# An antibody Fv against bacterial acyl carrier protein

Acyl carrier protein is the small bacterial protein that carries growing fatty acid chains between enzymes. The largely helical site considered here mixes aliphatic side chains with acidic, basic and neutral polar ones. Covering its hydrocarbon surface also strips water from nearby charges, and an antibody must balance the benefit of one against the cost of the other.

Target sequence: MEEKEIFEKLIAILKNYTKDPSLLEKATMNTHIIEDLKVNSARLVDVVIKCEDEFGITIEDDEADKIRTIGDAVELVKKKLG

Starting Fv: VH: EVQLVQSGAEVKKPGESLKISCKGSGYIFFFIQIAWVRQMPGKGLEWMGMIYPYTSFIRYSPSFQGQVTISADKSITTAYLQWSSLKASDTAMYYCARIEYTRVGVAIYWGQGTLVTVSS VL: DIVMTQTPLSSPVTLGQPASISCRSSQSLTNGDGETMLSWLQQRPGQPPRLLIYKLSNRASGVPDRFSGSGAGTDFTLKISRVEAEDVGVYYCMQYATNPDTFGGGTKVEIK

Computed backbone of the complex, before any changes:
Amino acid sequence: MEEKEIFEKLIAILKNYTKDPSLLEKATMNTHIIEDLKVNSARLVDVVIKCEDEFGITIEDDEADKIRTIGDAVELVKKKLG
Amino acid sequence: EVQLVQSGAEVKKPGESLKISCKGSGYIFFFIQIAWVRQMPGKGLEWMGMIYPYTSFIRYSPSFQGQVTISADKSITTAYLQWSSLKASDTAMYYCARIEYTRVGVAIYWGQGTLVTVSS
Amino acid sequence: DIVMTQTPLSSPVTLGQPASISCRSSQSLTNGDGETMLSWLQQRPGQPPRLLIYKLSNRASGVPDRFSGSGAGTDFTLKISRVEAEDVGVYYCMQYATNPDTFGGGTKVEIK
């Protein structure tokens, strides 16, 4: 799966977890998920679960803990997809 | 078993600084938050802000932005709430809360509260 | 900020009878995935608060099944099916859909 496709799927997922989806229109690999997209941290576990389902992967808690930006998430998904 | 122990009650004068603490004994892991909640005498609860101890990211309620400082120590077992200059209107009970968001649900552990009295 | 409005301010209840507490938000607490980010807290006299209900209707660990949460849109309800003496206290709704988190003004449950 290409990096661009992974990015677009992650954007589609994150859209459901912000009260301001317009923030995603300018999102990049450097965009911070909590700070820039204003995703409530209460929803981050739900986002991880949705990502696992979307990509057919397993994300460990210590791996998820290292993710700050969309780019971090893209790289983790690439690694898991192999 | 998670226990949160807050520092003891404080009696201060206007203009003095103060730093109160909230020490947790639990394991620090993914998506734990420490929140501070104010309860003025005879009033309801007010969310002041939070810190993600693992990353040190801090989010304040707009009403408290610039009024207090939230921090945590490097061991991420103790969170702090501090004022550079107390006002009489800061007289209140202050609670810390550890919020754990997990795949199996949500748990909140509360400190016993720290009573801060500010009077001239 | 999302304003949370609770009614009634006080709810005197006979032991063993039901109690119902209402909470209204100034805007929807539901995100695109359909989850409603509303919690209920209980504060017994002289104690810190405790979590009863999260995500609208899920009971926190150790909370008796006589407590239930429900709602839709901007209107939410906490029900106690049979009030016991230990249920005396103040109940708060709290939203965590939008920063900052905000509380309702509280509803005092007391035995008459």

All structures and binding outcomes described here are computed, and none comes from an experiment. Antibody residues carry HC for the heavy chain or LC for the light chain and are numbered sequentially along each chain; residues without a prefix belong to the target. Each mutant is compared with the baseline, the best design up to that point.

## 1. HC R103V

HC R103V decreases predicted affinity. In the starting Fv, this CDR-H3 arginine forms salt bridges with target E52 and D61 and a hydrogen bond to the I59 backbone. Valine can supply neither interaction, which probably explains the loss, although the mutant cannot be placed reliably on the target.

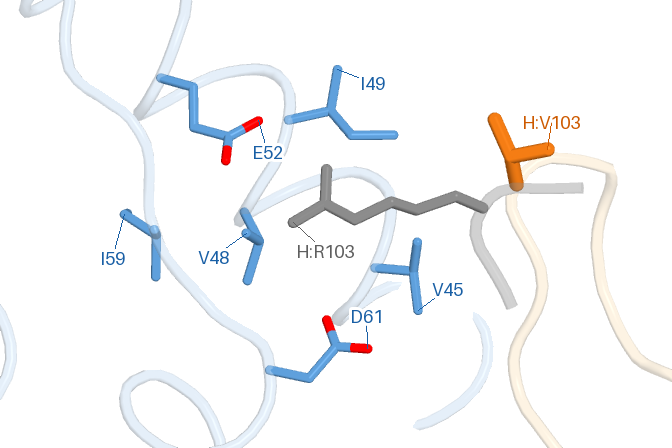
HC R103V is overlaid on the earlier pose near target E52, I59 and D61, with the old side chain gray, the new one orange and target residues blue. Each close-up shows one of several predicted models, with close polar atoms joined by dashes; the text goes by what most predictions agree on, which may be fewer bonds.

## 2. LC N31D

With LC N31D, predicted affinity increases greatly. The CDR-L1 asparagine only grazes the target, whereas aspartate forms salt bridges with K19 and R43. The two side chains are nearly the same size, so charge complementarity is the likely cause. Elsewhere, HC F30 gains contact with V48 and a hydrogen bond from its backbone to D65. This mutant becomes the baseline.

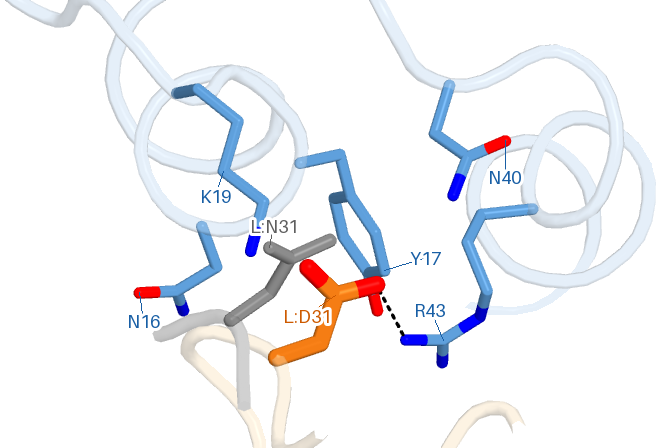
LC N31D is shown with target N16, Y17, K19 and R43.

## 3. HC F31I + HC Y52N + HC Y101M

The mutant HC F31I + HC Y52N + HC Y101M is a poorer predicted binder. Isoleucine loses the phenylalanine's contact with target L44, and asparagine loses the tyrosine's packing and hydrogen bond at S41. Methionine preserves the contact with A42. The first two replacements are thus the likelier causes, but none is tested alone.

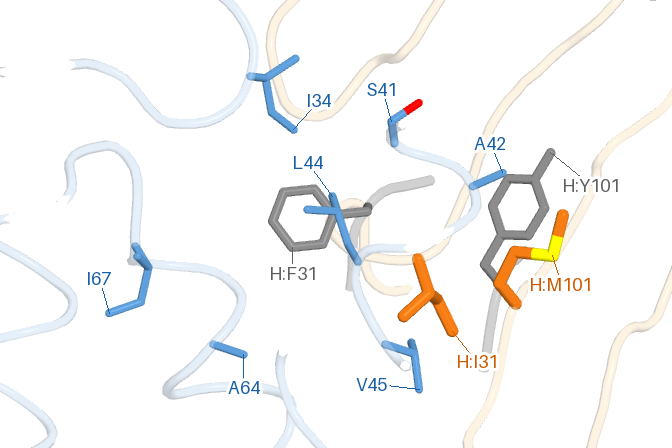
HC F31I and HC Y101M are shown with target S41, A42, L44 and V45.

## 4. HC F31W + LC D31N

Combining HC F31W + LC D31N is predicted to impair binding severely. Tryptophan, despite its larger ring, gives up the packing against target L44, while the return to asparagine removes the salt bridges to K19 and R43. Mutant 2 suggests that the lost charge could account for much of the decline, leaving the tryptophan's share uncertain.

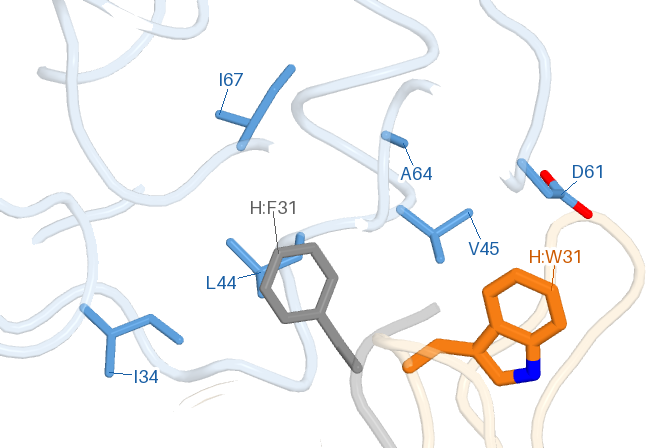
HC F31W appears beside target L44, V45 and D61.

## 5. LC D33F

LC D33F ranks worse than the baseline. This CDR-L1 aspartate makes a hydrogen bond with target Y17 and a salt bridge with R43. Phenylalanine lies against N16, Y17 and K50 but forms neither bond, and LC E35 also loses contact with R43. Added nonpolar surface appears to be a poor exchange for a well-paired carboxylate.

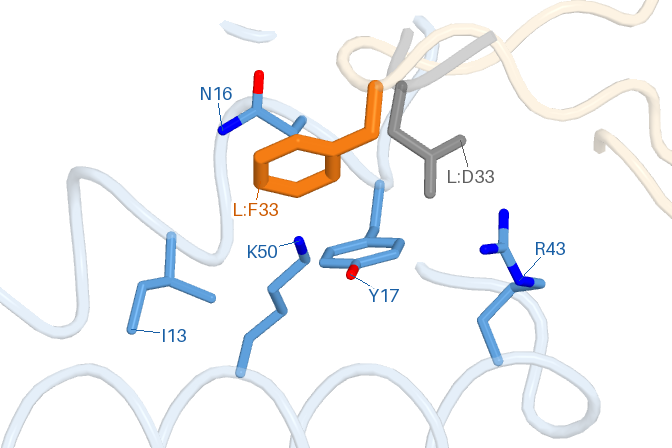
LC D33F is shown among target N16, Y17, R43 and K50.

## 6. HC F30A + HC Y54N

HC F30A + HC Y54N leaves predicted affinity about the same. The CDR-H1 phenylalanine spans target V45, V48, A64 and D65, of which alanine retains only D65. In CDR-H2, asparagine adds a hydrogen bond to D65, and HC F31 picks up the V48 contact. Gains may offset losses here, and the baseline stays as it is.

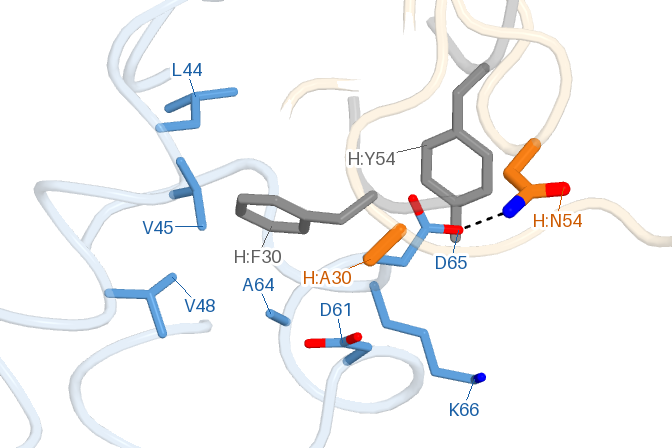
HC F30A and HC Y54N are shown with target V45, V48, A64 and D65.

## 7. HC F29N

HC F29N ranks about level with the baseline and is not retained. Both side chains at this CDR-H1 position merely brush target D65, so the ring seems to contribute little in this setting. Elsewhere, HC R103 gains contact with I49 as HC F30 loses contact with V48.

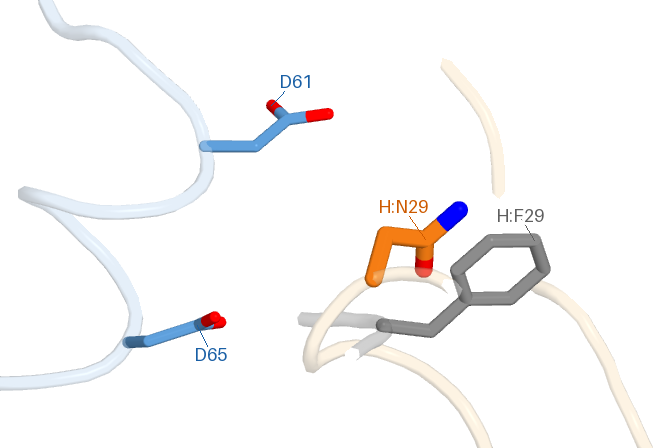
HC F29N appears near target D61 and D65.

## 8. HC Y54S + HC T55L

The pair HC Y54S + HC T55L gives a far better predicted binder. Serine, like the tyrosine before it, makes only glancing contact. Leucine rests against target R68, which threonine scarcely reaches. Arginine's hydrocarbon stem can suit an aliphatic neighbor, and removing a bulky ring may help CDR-H2 settle, but the two effects cannot be separated. Although HC F30 loses some contacts, both replacements enter the baseline.

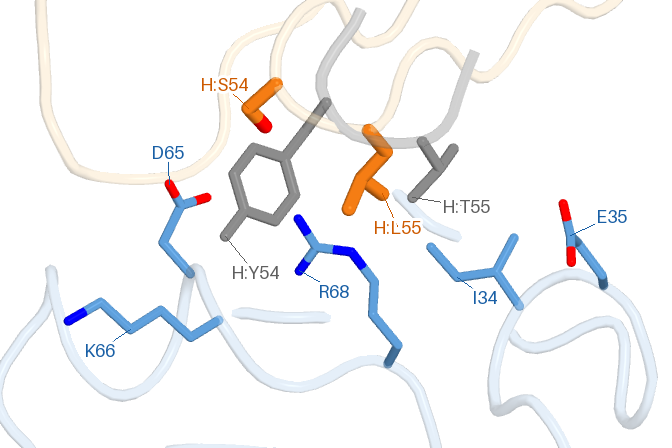
HC Y54S and HC T55L are shown with target D65, K66 and R68.

## 9. HC Y52I

HC Y52I has no clear effect on predicted affinity. The CDR-H2 tyrosine sits against target S41 and L44, whereas isoleucine only skims I34 and S41. The ring's packing appears dispensable, but with nothing gained, the baseline keeps tyrosine.

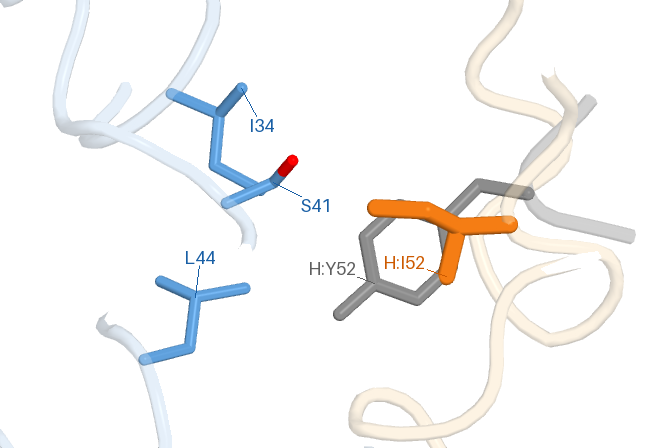
HC Y52I is shown beside target I34, S41 and L44.

## 10. LC G32Q

Predicted affinity decreases with LC G32Q. The glycine's backbone forms a hydrogen bond with the backbone of target N16. Glutamine touches N16 without that bond, and the adjacent LC D33 loses its packing against Y17. Glycine probably permits a close approach or loop shape that a longer side chain disturbs.

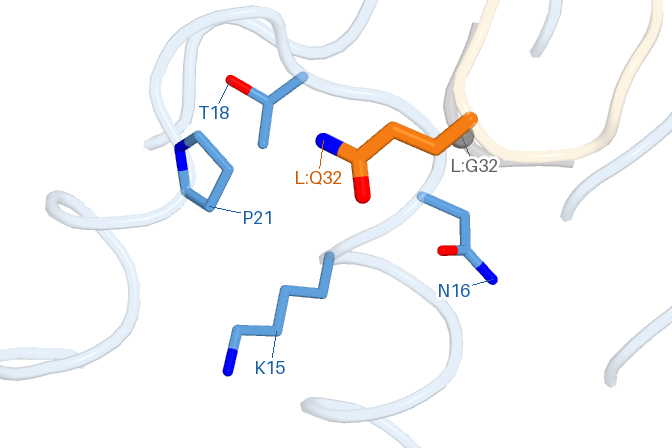
LC G32Q appears with target K15, N16, T18 and P21.

## 11. HC T102V + LC G32Q

HC T102V + LC G32Q ranks far worse. The glutamine again costs the backbone bond to target N16 and the neighboring Y17 contact. The larger decline than in mutant 10 suggests an added penalty from valine, which exchanges threonine's hydroxyl for a methyl group. Either residue hardly reaches V45, so the contacts do not explain that penalty.

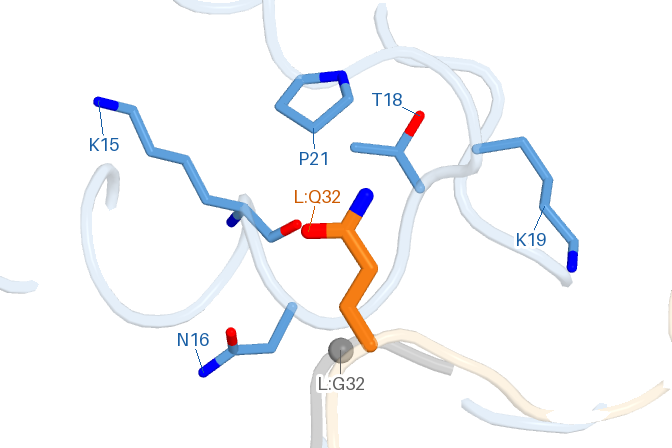
LC G32Q is shown near target K15, N16, T18 and K19.

## 12. HC Y27A + HC F31G + LC D101R

Together, HC Y27A + HC F31G + LC D101R are predicted to improve binding. The new CDR-L3 arginine donates a hydrogen bond to target N40, where aspartate has no stable contact. Glycine surrenders L44 and A64, but HC F30 takes over both and reaches V48, perhaps using the vacated space. HC position 27 has no lasting target contact with either residue, and HC R103 loses its bridge to D61. No single replacement can be credited, and all three join the baseline.

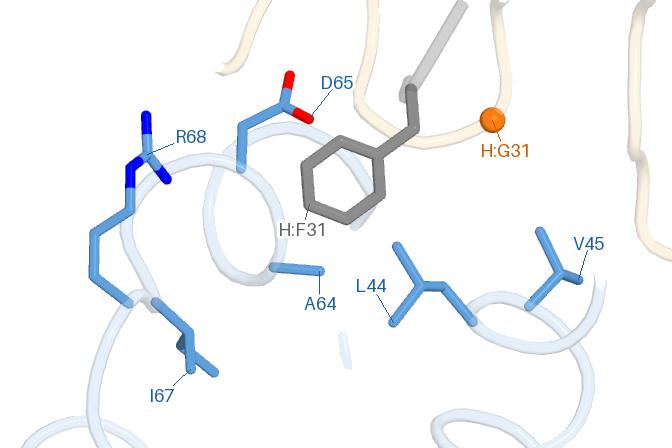
HC F31G is shown with target L44, V45 and A64.

## 13. HC L55F

With HC L55F, predicted binding is essentially unchanged. Leucine in this baseline lies only loosely against target I34, L44 and R68, while phenylalanine engages all three. However, HC Q33 loses its hydrogen bond to the S41 backbone, which may cancel the benefit. Leucine stays.

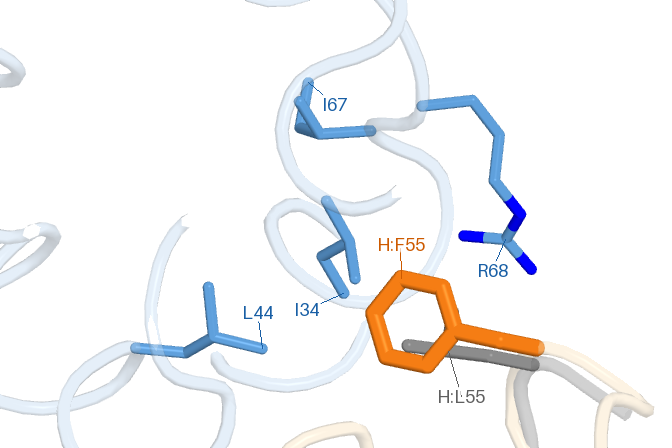
HC L55F appears among target I34, L44, I67 and R68.

## 14. HC T102R + LC R101W

HC T102R + LC R101W makes a poorer predicted binder. Tryptophan trades the hydrogen bond to target N40 for contact with A42, and the LC A97 backbone also loses its bond to N40. The heavy-chain arginine, like threonine, only grazes V45. Poorer pairing of the N40 amide is a plausible cause, though mutant 11 warns that replacing HC T102 may carry its own cost.

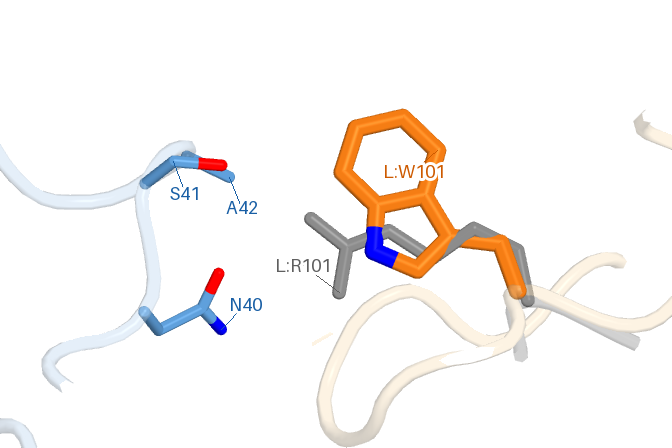
LC R101W is shown beside target N40, S41 and A42.

## 15. HC Y52I

On the present baseline, HC Y52I increases predicted affinity and is carried forward. Isoleucine gives up the tyrosine's hydrogen bond and packing at target S41, so its own contacts do not explain the gain. Nearby, HC F29 now meets D61 and HC L55 meets D65, although some other contacts lapse. The same replacement is neutral in mutant 9, suggesting that its value depends on the changes made in mutant 12.

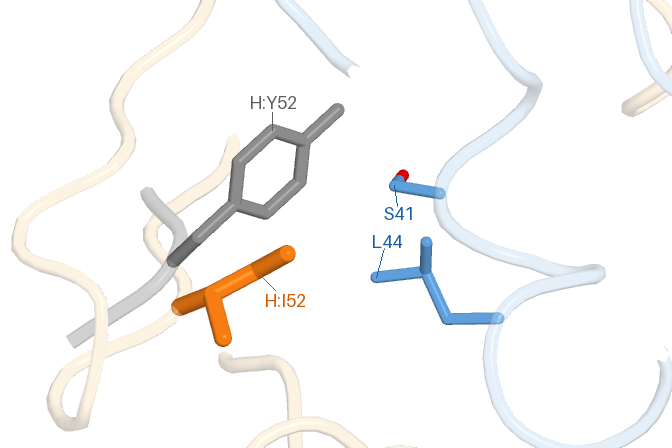
HC Y52I appears with target S41 and L44.

## 16. HC F30I

HC F30I ranks about the same as the baseline and is not adopted. Isoleucine keeps the contacts with target L44, A64 and D65, along with the hydrogen bond from its own backbone to D65. It drops V45, V48 and D61, so the ring's wider reach seems to add little.

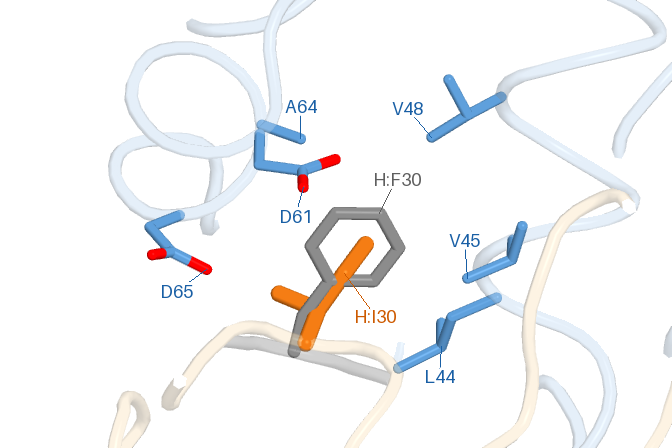
HC F30I is shown with target L44, V45, V48, D61, A64 and D65.

## The resulting design

Mutant 15 is the best design overall, with a confidently modelled interface, and is a far better predicted binder than the starting Fv. It carries HC Y27A + HC F31G + HC Y52I + HC Y54S + HC T55L + LC N31D + LC D101R.

Final Fv: VH: EVQLVQSGAEVKKPGESLKISCKGSGAIFFGIQIAWVRQMPGKGLEWMGMIIPSLSFIRYSPSFQGQVTISADKSITTAYLQWSSLKASDTAMYYCARIEYTRVGVAIYWGQGTLVTVSS VL: DIVMTQTPLSSPVTLGQPASISCRSSQSLTDGDGETMLSWLQQRPGQPPRLLIYKLSNRASGVPDRFSGSGAGTDFTLKISRVEAEDVGVYYCMQYATNPRTFGGGTKVEIK

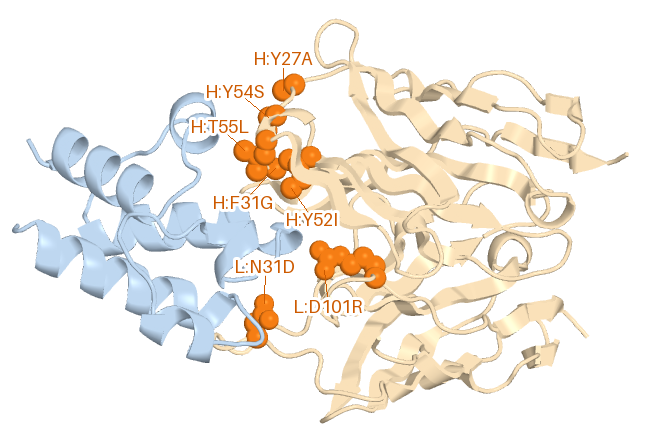
The final complex shows the target in pale blue and the Fv in pale orange, with side chains that differ from the start as orange spheres.

## What this target asks of a binder

The predictions most clearly favor matched charges. Carboxylates at LC D31 and LC D33 pair with target R43, while LC G32 between them bonds to the N16 backbone. In CDR-H3, the long, basic HC R103 reaches target E52 and the I59 backbone. Target N40 and S41 take hydrogen-bonding partners: HC Q33, the CDR-L3 backbone and LC R101, although that arginine is tested only alongside other replacements.

For packing, the models favor a hydrophobic side chain at HC position 30 against target L44 and A64, with phenylalanine and isoleucine serving about equally beside HC G31. In CDR-H2, they favor the small, polar HC S54 together with a hydrophobic residue at HC position 55, and HC I52 once the other retained replacements are present.

The predictions argue against removing the paired charges, adding a long side chain at LC G32 or exchanging polar bonds for aromatic bulk, and more tentatively against replacing HC T102. On this surface, more contact does not by itself mean higher predicted affinity.